The target is a DUF6017 domain-containing protein from Eubacteriales, possibly just one domain of it.

Target sequence: MEAYRQVIKENIEYDILSVKLKSDISMLDEIVDLLTETVCTGKSSLVIAGDTYPAAVVKSKLLKLNSEHIEYVIDCMHANTTDIRNIKKYLLAALFNAPSTIDSYYTSKVNHDMYGGNYE

Starting nanobody, numbered sequentially along the chain like the target: QVQLQESGGGLVQAGGSLRLSCAASGNTSGIRYIGWYRQAPGKEREFVAAIDRGSNGYYADSVKGRFTISRDNAKNTVYLQMNSLKPEDTAVYYCASSQLRYWGQGTQVTVSS

Predicted complex (target, then binder):
């Protein structure tokens, strides 16, 4: 478990994120813990957002996450003002899908900024 | 393939200044951060500072206000300006890229009292 924790911290550049996102350090540490425990699961399959995946697939995807994916997920969490009852399930789904959703998210944000602020 | 080359280390008296350079070569387009780590004898390697593509700097608390990280994109070079140096800053300083995938050879900084 500790070996995977260090690999995850290196992959997401934890040393930099812990300084850059100092006000969100509790959420950053929760994400590291969640990634570590999920990657170290003894289960053969996991349910993510209602779908079942082989644990090896989930592990492979989570170990490919980088600092940009983590910042994106934290940004999404701040945009969501709703108190979430099953925070672990929500975070895991967001992290698992981050590589596939991140480009669309930032494209929408850029388009909003271009149209929303351009009349002065 | 990225190569990182540090320079600018040396011996300096306490209260003095040094400027470290990290020249990057190869394909740097995938690098989100270039930063500095240091390791003193008998201690673990610690984060010092990093700079992103937008030239925003991030600093460990122990160096904040004394060290400044900057970059020259035309030269693919990152600089660490170290002011008000203390004996506690004595270490080998390493330049490192995103996810610690690429490391330089290190440059010695020695601060005498």
């Amino acid at each position: 478990m500790e070996a995977y924790r260090q690999v995850i911290k290196e992959n997401i550049e934890y040393d930099i994120l812990s300084v850059k996102l100092k006000s969100d350090i509790s959420m950053l540490d929760e994400i590291v813990d969640l990634l570590t425990e999920t990657v170290c699961t003894g289960k053969s399959s996991l349910v993510i957002a209602g779908d079942t995946y082989p644990a090896a697939v989930v592990k492979s995807k989570l170990l490919k996450l980088n600092s940009e994916h983590i910042e994106y997920v934290i940004d999404c969490m701040h945009a969501n003002t709703t108190d979430i009852r099953n925070i672990k399930k929500y975070l895991l789904a967001a992290l698992f899908n981050a590589p596939s959703t991140i480009d669309s998210y930032y494209t929408s944000k850029v388009n909003h900024d271009m149209y929303g602020g351009n009349y002065e | 393939q990225v190569q990182l080359q540090e320079s600018g280390g040396g011996l300096v008296q306490a209260g003095g200044s040094l400027r470290l350079s990290c020249a990057a070569s190869g394909n740097t387009s995938g690098i989100r951060y270039i930063g500095w780590y240091r390791q003193a004898p008998g201690k673990e390697r610690e984060f010092v500072a990093a700079i992103d593509r937008g030239s925003n700097g991030y600093y460990a608390d122990s160096v904040k206000g004394r060290f400044t990280i900057s970059r020259d994109n035309a030269k693919n070079t990152v600089y660490l300006q170290m002011n008000s140096l203390k004996p506690e800053d004595t270490a080998v300083y390493y330049c490192a890229s995103s996810q610690l995938r690429y490391w330089g050879q290190g440059t010695q900084v020695t601060v005498s009292s």

All the structures and binding effects described here come from computation rather than measurement.

What does Y33H do to the starting design? The binder's Y33, in CDR1, rests against target residues E13 and I16 and hydrogen-bonds to K20 and E71.

Prediction: The variant ranks about the same, so the starting design remains the current lead. Histidine keeps the contact with the target's I16 and hydrogen-bonds to E13 and K20. This smaller polar ring seems an even trade for tyrosine.

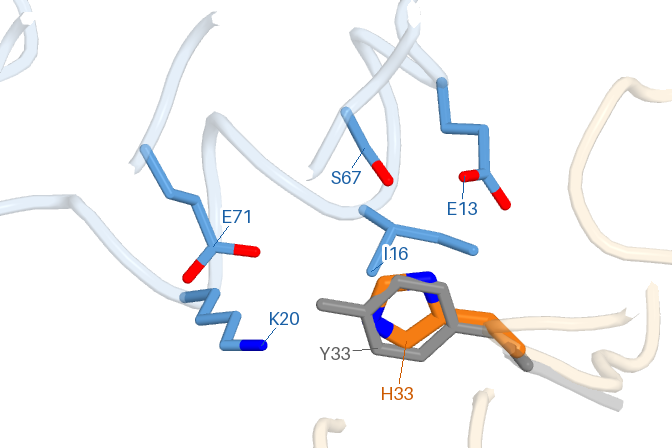
Y33H beside target E13, I16, K20 and E71, with the old side chain in gray, the new one in orange and target residues in blue. Throughout, dashed lines are the polar contacts of just the one model drawn; the discussion ignores those that don't recur across predictions.

How does Y33T/Y58F/Y59L fare? Along with Y33, this changes two CDR2 tyrosines: Y58, which lies against the target's K20, and Y59, which only grazes its V19.

Prediction: It ranks far worse, with no reliable bound structure, and is dropped. Threonine may be too short to replace the ring at 33, but the trial cannot separate the three edits.

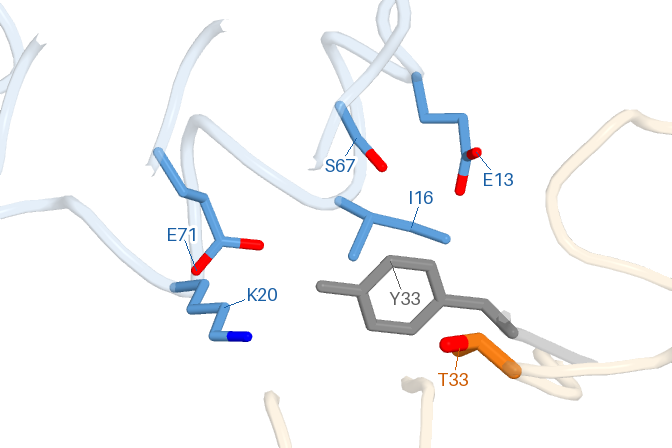
Y33T with target E13, I16, K20 and E71.

What happens with R32I? In CDR1, R32 forms a salt bridge with the target's E13, touches N66 and hydrogen-bonds to S67.

Prediction: Predicted affinity increases, and this becomes the current lead. Isoleucine settles against target N66 and E68. Elsewhere, the binder's Y33 now touches S67, and its S98 hydrogen-bonds to E13 and the backbone of E10. A compact nonpolar side chain may fit here better than a long charged one, letting nearby residues engage the target.

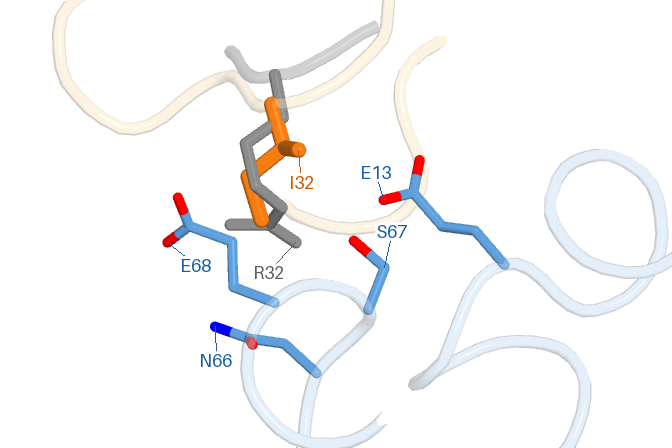
R32I among target E13, N66, S67 and E68.

Does Y33F change anything? In the current lead, Y33 touches target E13, I16, K20 and S67, and its hydroxyl can hydrogen-bond to K20 and E71.

Prediction: Predicted affinity holds steady, and tyrosine stays. Phenylalanine makes no hydrogen bonds but sits against target E13, I16, L17 and K20. Covering this partly hydrophobic patch appears to be enough without the hydroxyl.

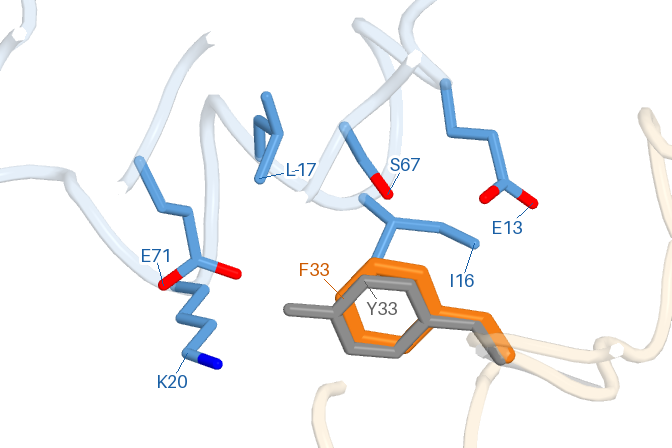
Y33F next to target E13, I16, L17 and K20.

And Y33G? This removes the whole side chain that spans the target's E13, I16, K20, S67 and E71.

Prediction: The edit is predicted to diminish binding sharply and is not kept. No dependable binding arrangement emerges. Glycine would leave the patch uncovered and make the loop more flexible, so position 33 probably needs some bulk.

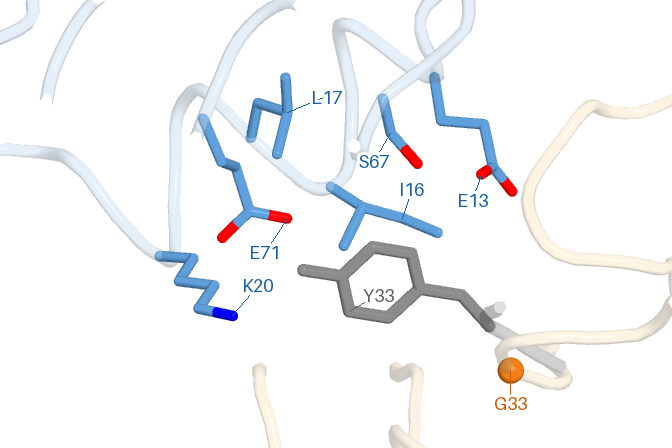
Y33G laid onto the earlier design's pose, near target E13, I16, K20 and E71.

What comes of S98R? In CDR3, S98 lies against the target's E13 and hydrogen-bonds to both that residue and the backbone of E10.

Prediction: The design ranks better and takes over as the current lead. Arginine forms salt bridges with target E10 and D15, while the binder's Q99 loses its hydrogen bond to E13. Positive charge plausibly suits this acidic stretch better than serine does, though that need not make the bridges essential.

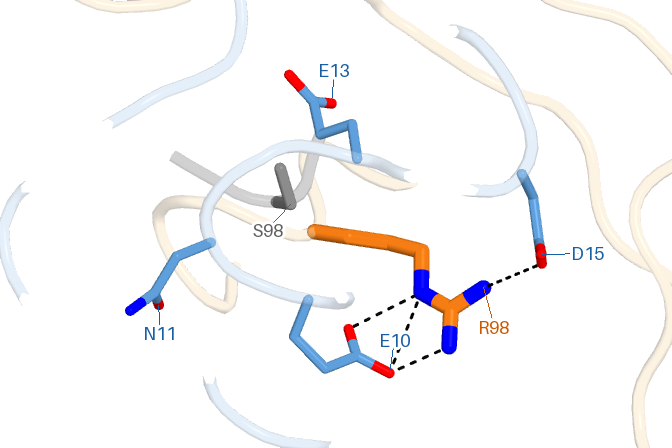
S98R with target E10, N11, E13 and D15.

How does Y33H behave alongside I32 and R98? Here Y33 contacts target E13, I16 and S67, with hydrogen bonds to K20 and E71.

Prediction: Once more the ranking is essentially unchanged, and the current lead stands. Histidine touches the target's E13 and I16 and hydrogen-bonds to E13 and K20, apparently making up for the missing bond to E71.

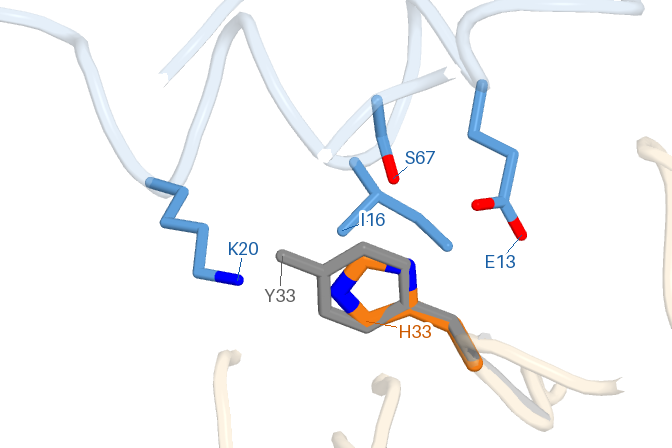
Y33H near target E13, I16, K20 and S67, with the old binder laid onto the new pose.

What is the effect of I32R/R98S/Q99K? Two edits restore starting residues, replacing I32 against target N66 and E68, and R98 with its bridges to E10 and D15. The third changes CDR3's Q99, which touches the target's E13.

Prediction: Predicted affinity decreases, and the set is discarded. R32 pairs with target E71 but comes close to the like-charged K20. S98 merely touches E13, K99 finds no lasting partner, and the binder's R53 loses its salt bridge to E68. Undoing two earlier gains probably contributes, though the share of each edit is unknown.

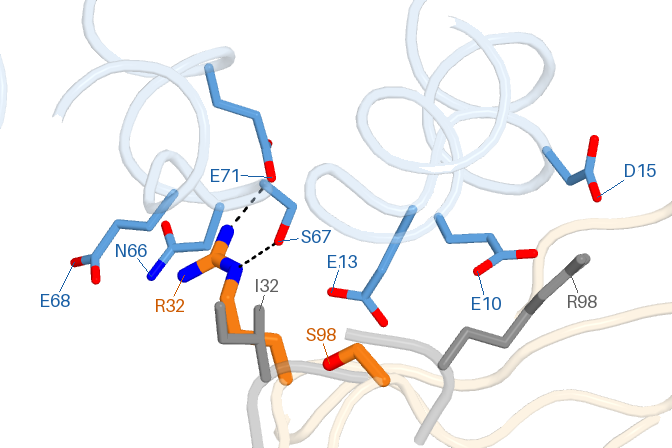
I32R and R98S with target E10, E13, D15, S67, E68 and E71.

What about R98G alone? It takes away the arginine that pairs with the target's E10 and D15.

Prediction: It ranks about level with the current lead, which keeps R98. Glycine makes no consistent target contact. The binder's L100 now touches E10, while Q99 loses E13 and R101 loses N11. The contacts do not explain the tie, but the arginine's bridges look dispensable; perhaps glycine lets CDR3 settle differently.

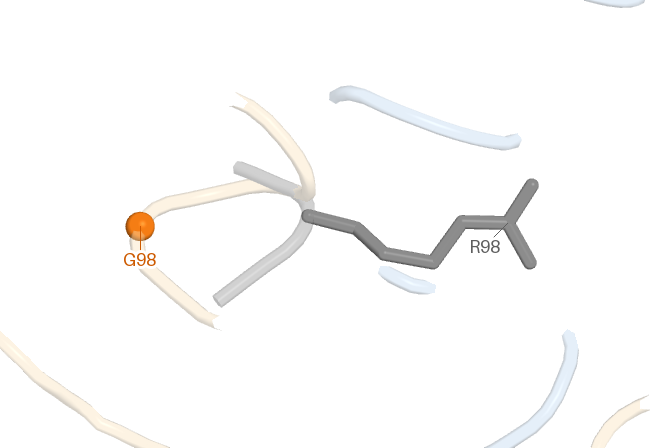
R98G with the old binder laid onto the new pose and no target residue close enough to draw.

Where does Y33W/Y58T/Y59K land? Y33 covers the patch around the target's I16, Y58 leans on its K20, and Y59 just brushes its V19.

Prediction: There is no clear change in predicted affinity, and the edits are left behind. Tryptophan contacts target E13, I16 and K20 and hydrogen-bonds to S67. T58 still touches K20 and K59 still grazes V19, though the binder's F47 loses contact with D15. With position 33 well filled, the two CDR2 tyrosines seem replaceable.

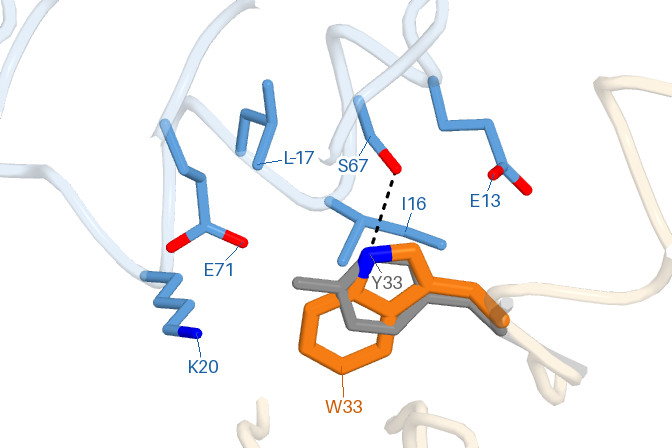
Y33W beside target E13, I16, K20 and S67.

What does A50Y/Y58I/R101N do? In CDR2, A50 sits against the target's I16 and Y58 against its K20. In CDR3, R101 hydrogen-bonds to the target's N11.

Prediction: Predicted affinity decreases steeply, no trustworthy complex is found, and the current lead is retained. A tyrosine in the space of an alanine could crowd the target's I16, although either of the other edits may also be responsible.

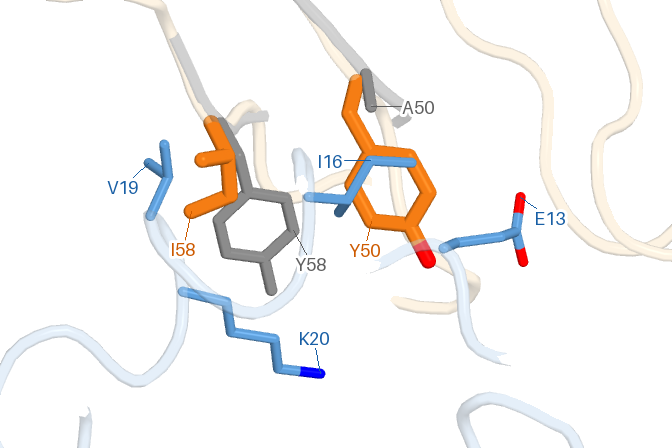
Y58I and A50Y laid onto the earlier design's pose, near target E13, I16, V19 and K20.

What follows from Y33K? A flexible, charged chain replaces the ring that touches target E13, I16 and S67 and bonds to K20 and E71.

Prediction: The two rank about equally, so Y33 remains. Lysine lies along the target's I16, hydrogen-bonds to S67 and forms a salt bridge with E71. The binder's Y58 also gains a hydrogen bond to K20, and R101 touches E10. Lysine's long hydrocarbon stem may stand in for a ring.

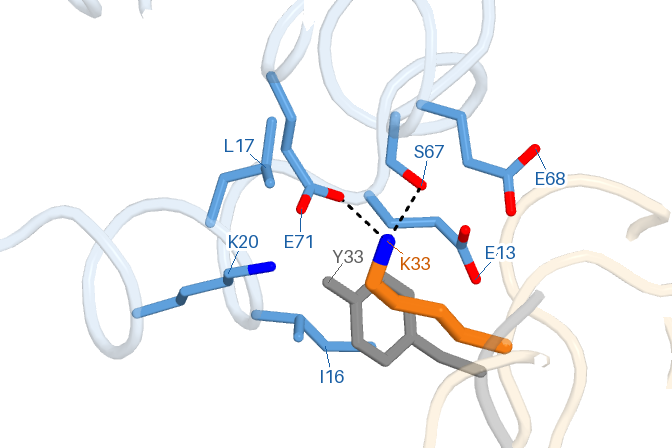
Y33K with target I16, K20, S67 and E71.

Does R53K make a difference? In CDR2, R53 forms a salt bridge with the target's E68.

Prediction: The edit is predicted to leave binding much as it was and is not adopted. Lysine makes the same bridge, suggesting that either positive side chain serves here.

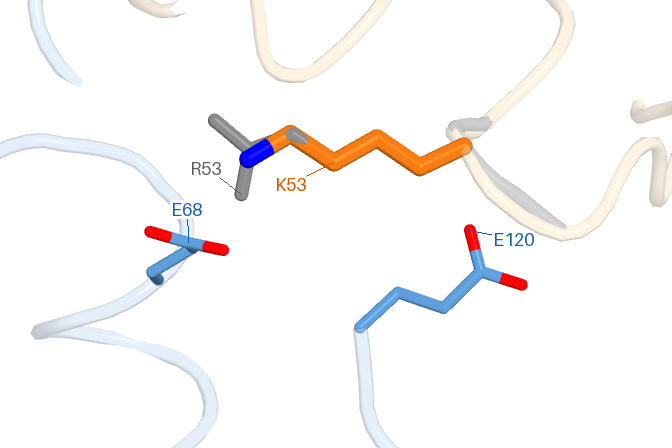
R53K near target E68 and E120.

How does I32Y compare? The binder's I32 rests against target N66 and E68.

Prediction: It ranks much worse, and isoleucine stays. Tyrosine touches only the target's E68, and contact with E13 passes from the binder's Q99 to R98. The contact changes are modest for so large a drop, but the rigid ring may be too big for this spot.

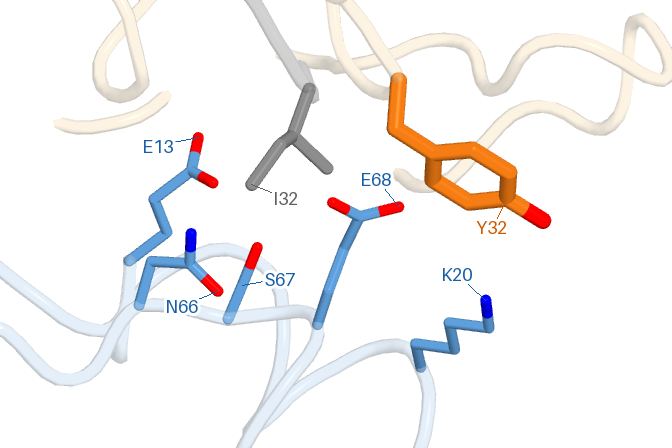
I32Y among target E13, N66, S67 and E68.

What happens with Y33H/R98G/L100K? Y33 covers the patch around the target's I16, R98 pairs with its E10 and D15, and L100, in CDR3, has no regular target contact.

Prediction: The combination is predicted to boost binding and becomes the current lead. K100 forms a salt bridge with the target's D15, G98 barely meets the surface, and H33 touches I16 and hydrogen-bonds to E13 and K20. The binder also gains a salt bridge from D52 to K20 and hydrogen bonds from Y37 to D15 and from Q99 to the N11 backbone, while losing F47's contact with D15 and R101's bond to N11. Y33H and R98G were each neutral alone, which points toward L100K, but it is never tried by itself and the three may work together.

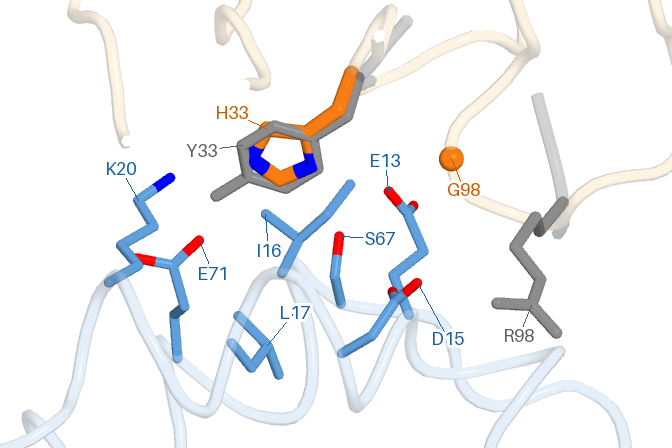
Y33H and R98G with target E13, D15, I16 and K20.

What is the result of D52Y? In CDR2, D52 now forms a salt bridge with the target's K20.

Prediction: The variant ranks worse and is set aside. Tyrosine reaches the target's E68 instead, touching it and making a hydrogen bond. That neutral contact apparently does not repay the lost charge pair.

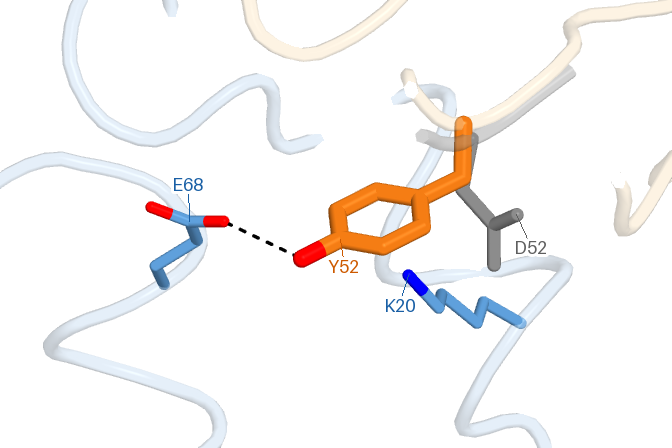
D52Y with target K20 and E68.

How does I32V/Y58D/K100M turn out? I32 touches target N66 and E68, Y58 rests on K20, and K100 pairs with D15.

Prediction: Together these edits are predicted to diminish binding, so none is carried forward. V32 reaches only the target's E68. M100 touches D15 but cannot form a salt bridge, and the binder's Y37 loses its bond there too. These losses may outweigh a new bridge from D58 to K20 and R101's restored bond to N11, though no single edit can be blamed.

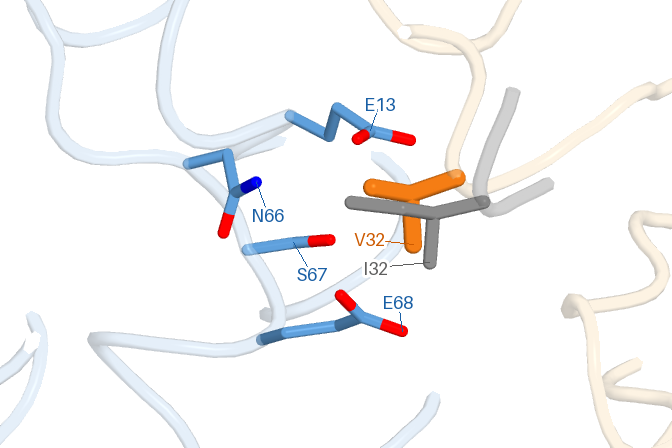
I32V near target E13, N66, S67 and E68.

What about I32N/R53K/K100R? I32 sits against target N66 and E68, while R53 and K100 form salt bridges with E68 and D15, respectively.

Prediction: Predicted affinity decreases, and the current lead stays in place. K53 and R100 preserve both bridges. N32 hydrogen-bonds to target S67 and E71 and touches E68, but loses N66. Since R53K was neutral earlier, a polar residue at 32 is a plausible cause, although K100R may contribute.

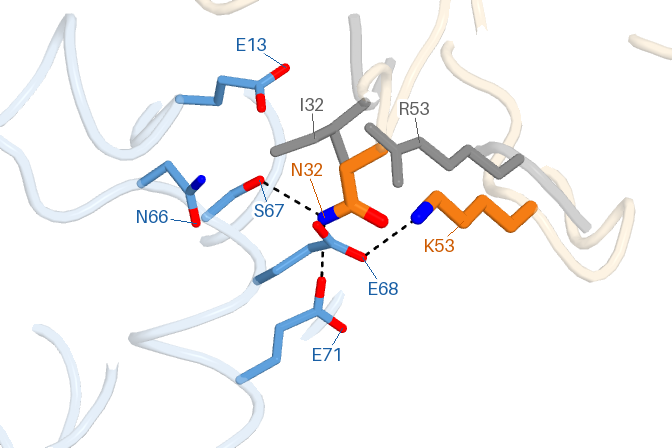
I32N and R53K with target N66, S67, E68 and E71.

The best design overall comes from the Y33H/R98G/L100K trial. Relative to the start it carries R32I/Y33H/S98G/L100K, ranks far better and has a confidently predicted interface.

Final sequence: QVQLQESGGGLVQAGGSLRLSCAASGNTSGIIHIGWYRQAPGKEREFVAAIDRGSNGYYADSVKGRFTISRDNAKNTVYLQMNSLKPEDTAVYYCASGQKRYWGQGTQVTVSS

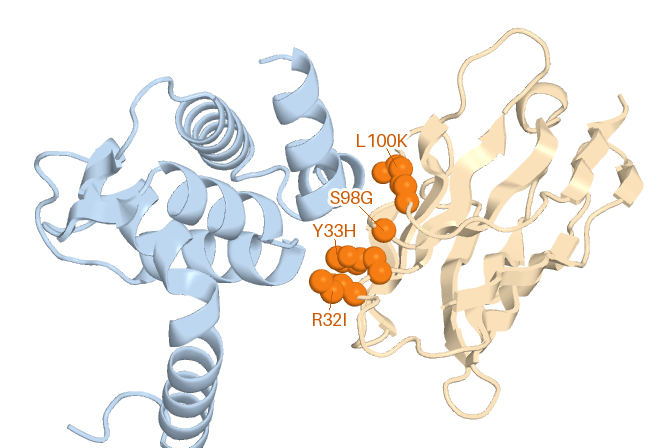
The whole final complex, with the target in pale blue, the binder in pale orange and side chains that differ from the start as orange spheres.

For this target, the predictions favor a binder that covers a small hydrophobic patch and matches the charges around it. The binder's H33, F47 and A50 meet the target's I16, with F47 also touching V19. Position 33 needs a sizeable side chain, and tyrosine, histidine, phenylalanine and lysine all serve, as does tryptophan in combination. Position 32 is more selective, with isoleucine against target N66 and E68 the best residue tried.

Around that core, the favored design puts positive charge at binder position 100 for the target's D15, supported by a hydrogen bond from Y37, and arginine or lysine at 53 for E68. Aspartates at binder positions 52 and 61 pair with target K20 and K22, although D61 is never varied. Position 98 accepts arginine or glycine.

The predictions argue against glycine at 33, arginine or tyrosine at 32, and trading the aspartate at 52 for tyrosine. Threonine at 33, valine or asparagine at 32, tyrosine at 50 and methionine at 100 also call for caution, though each appears only alongside other edits.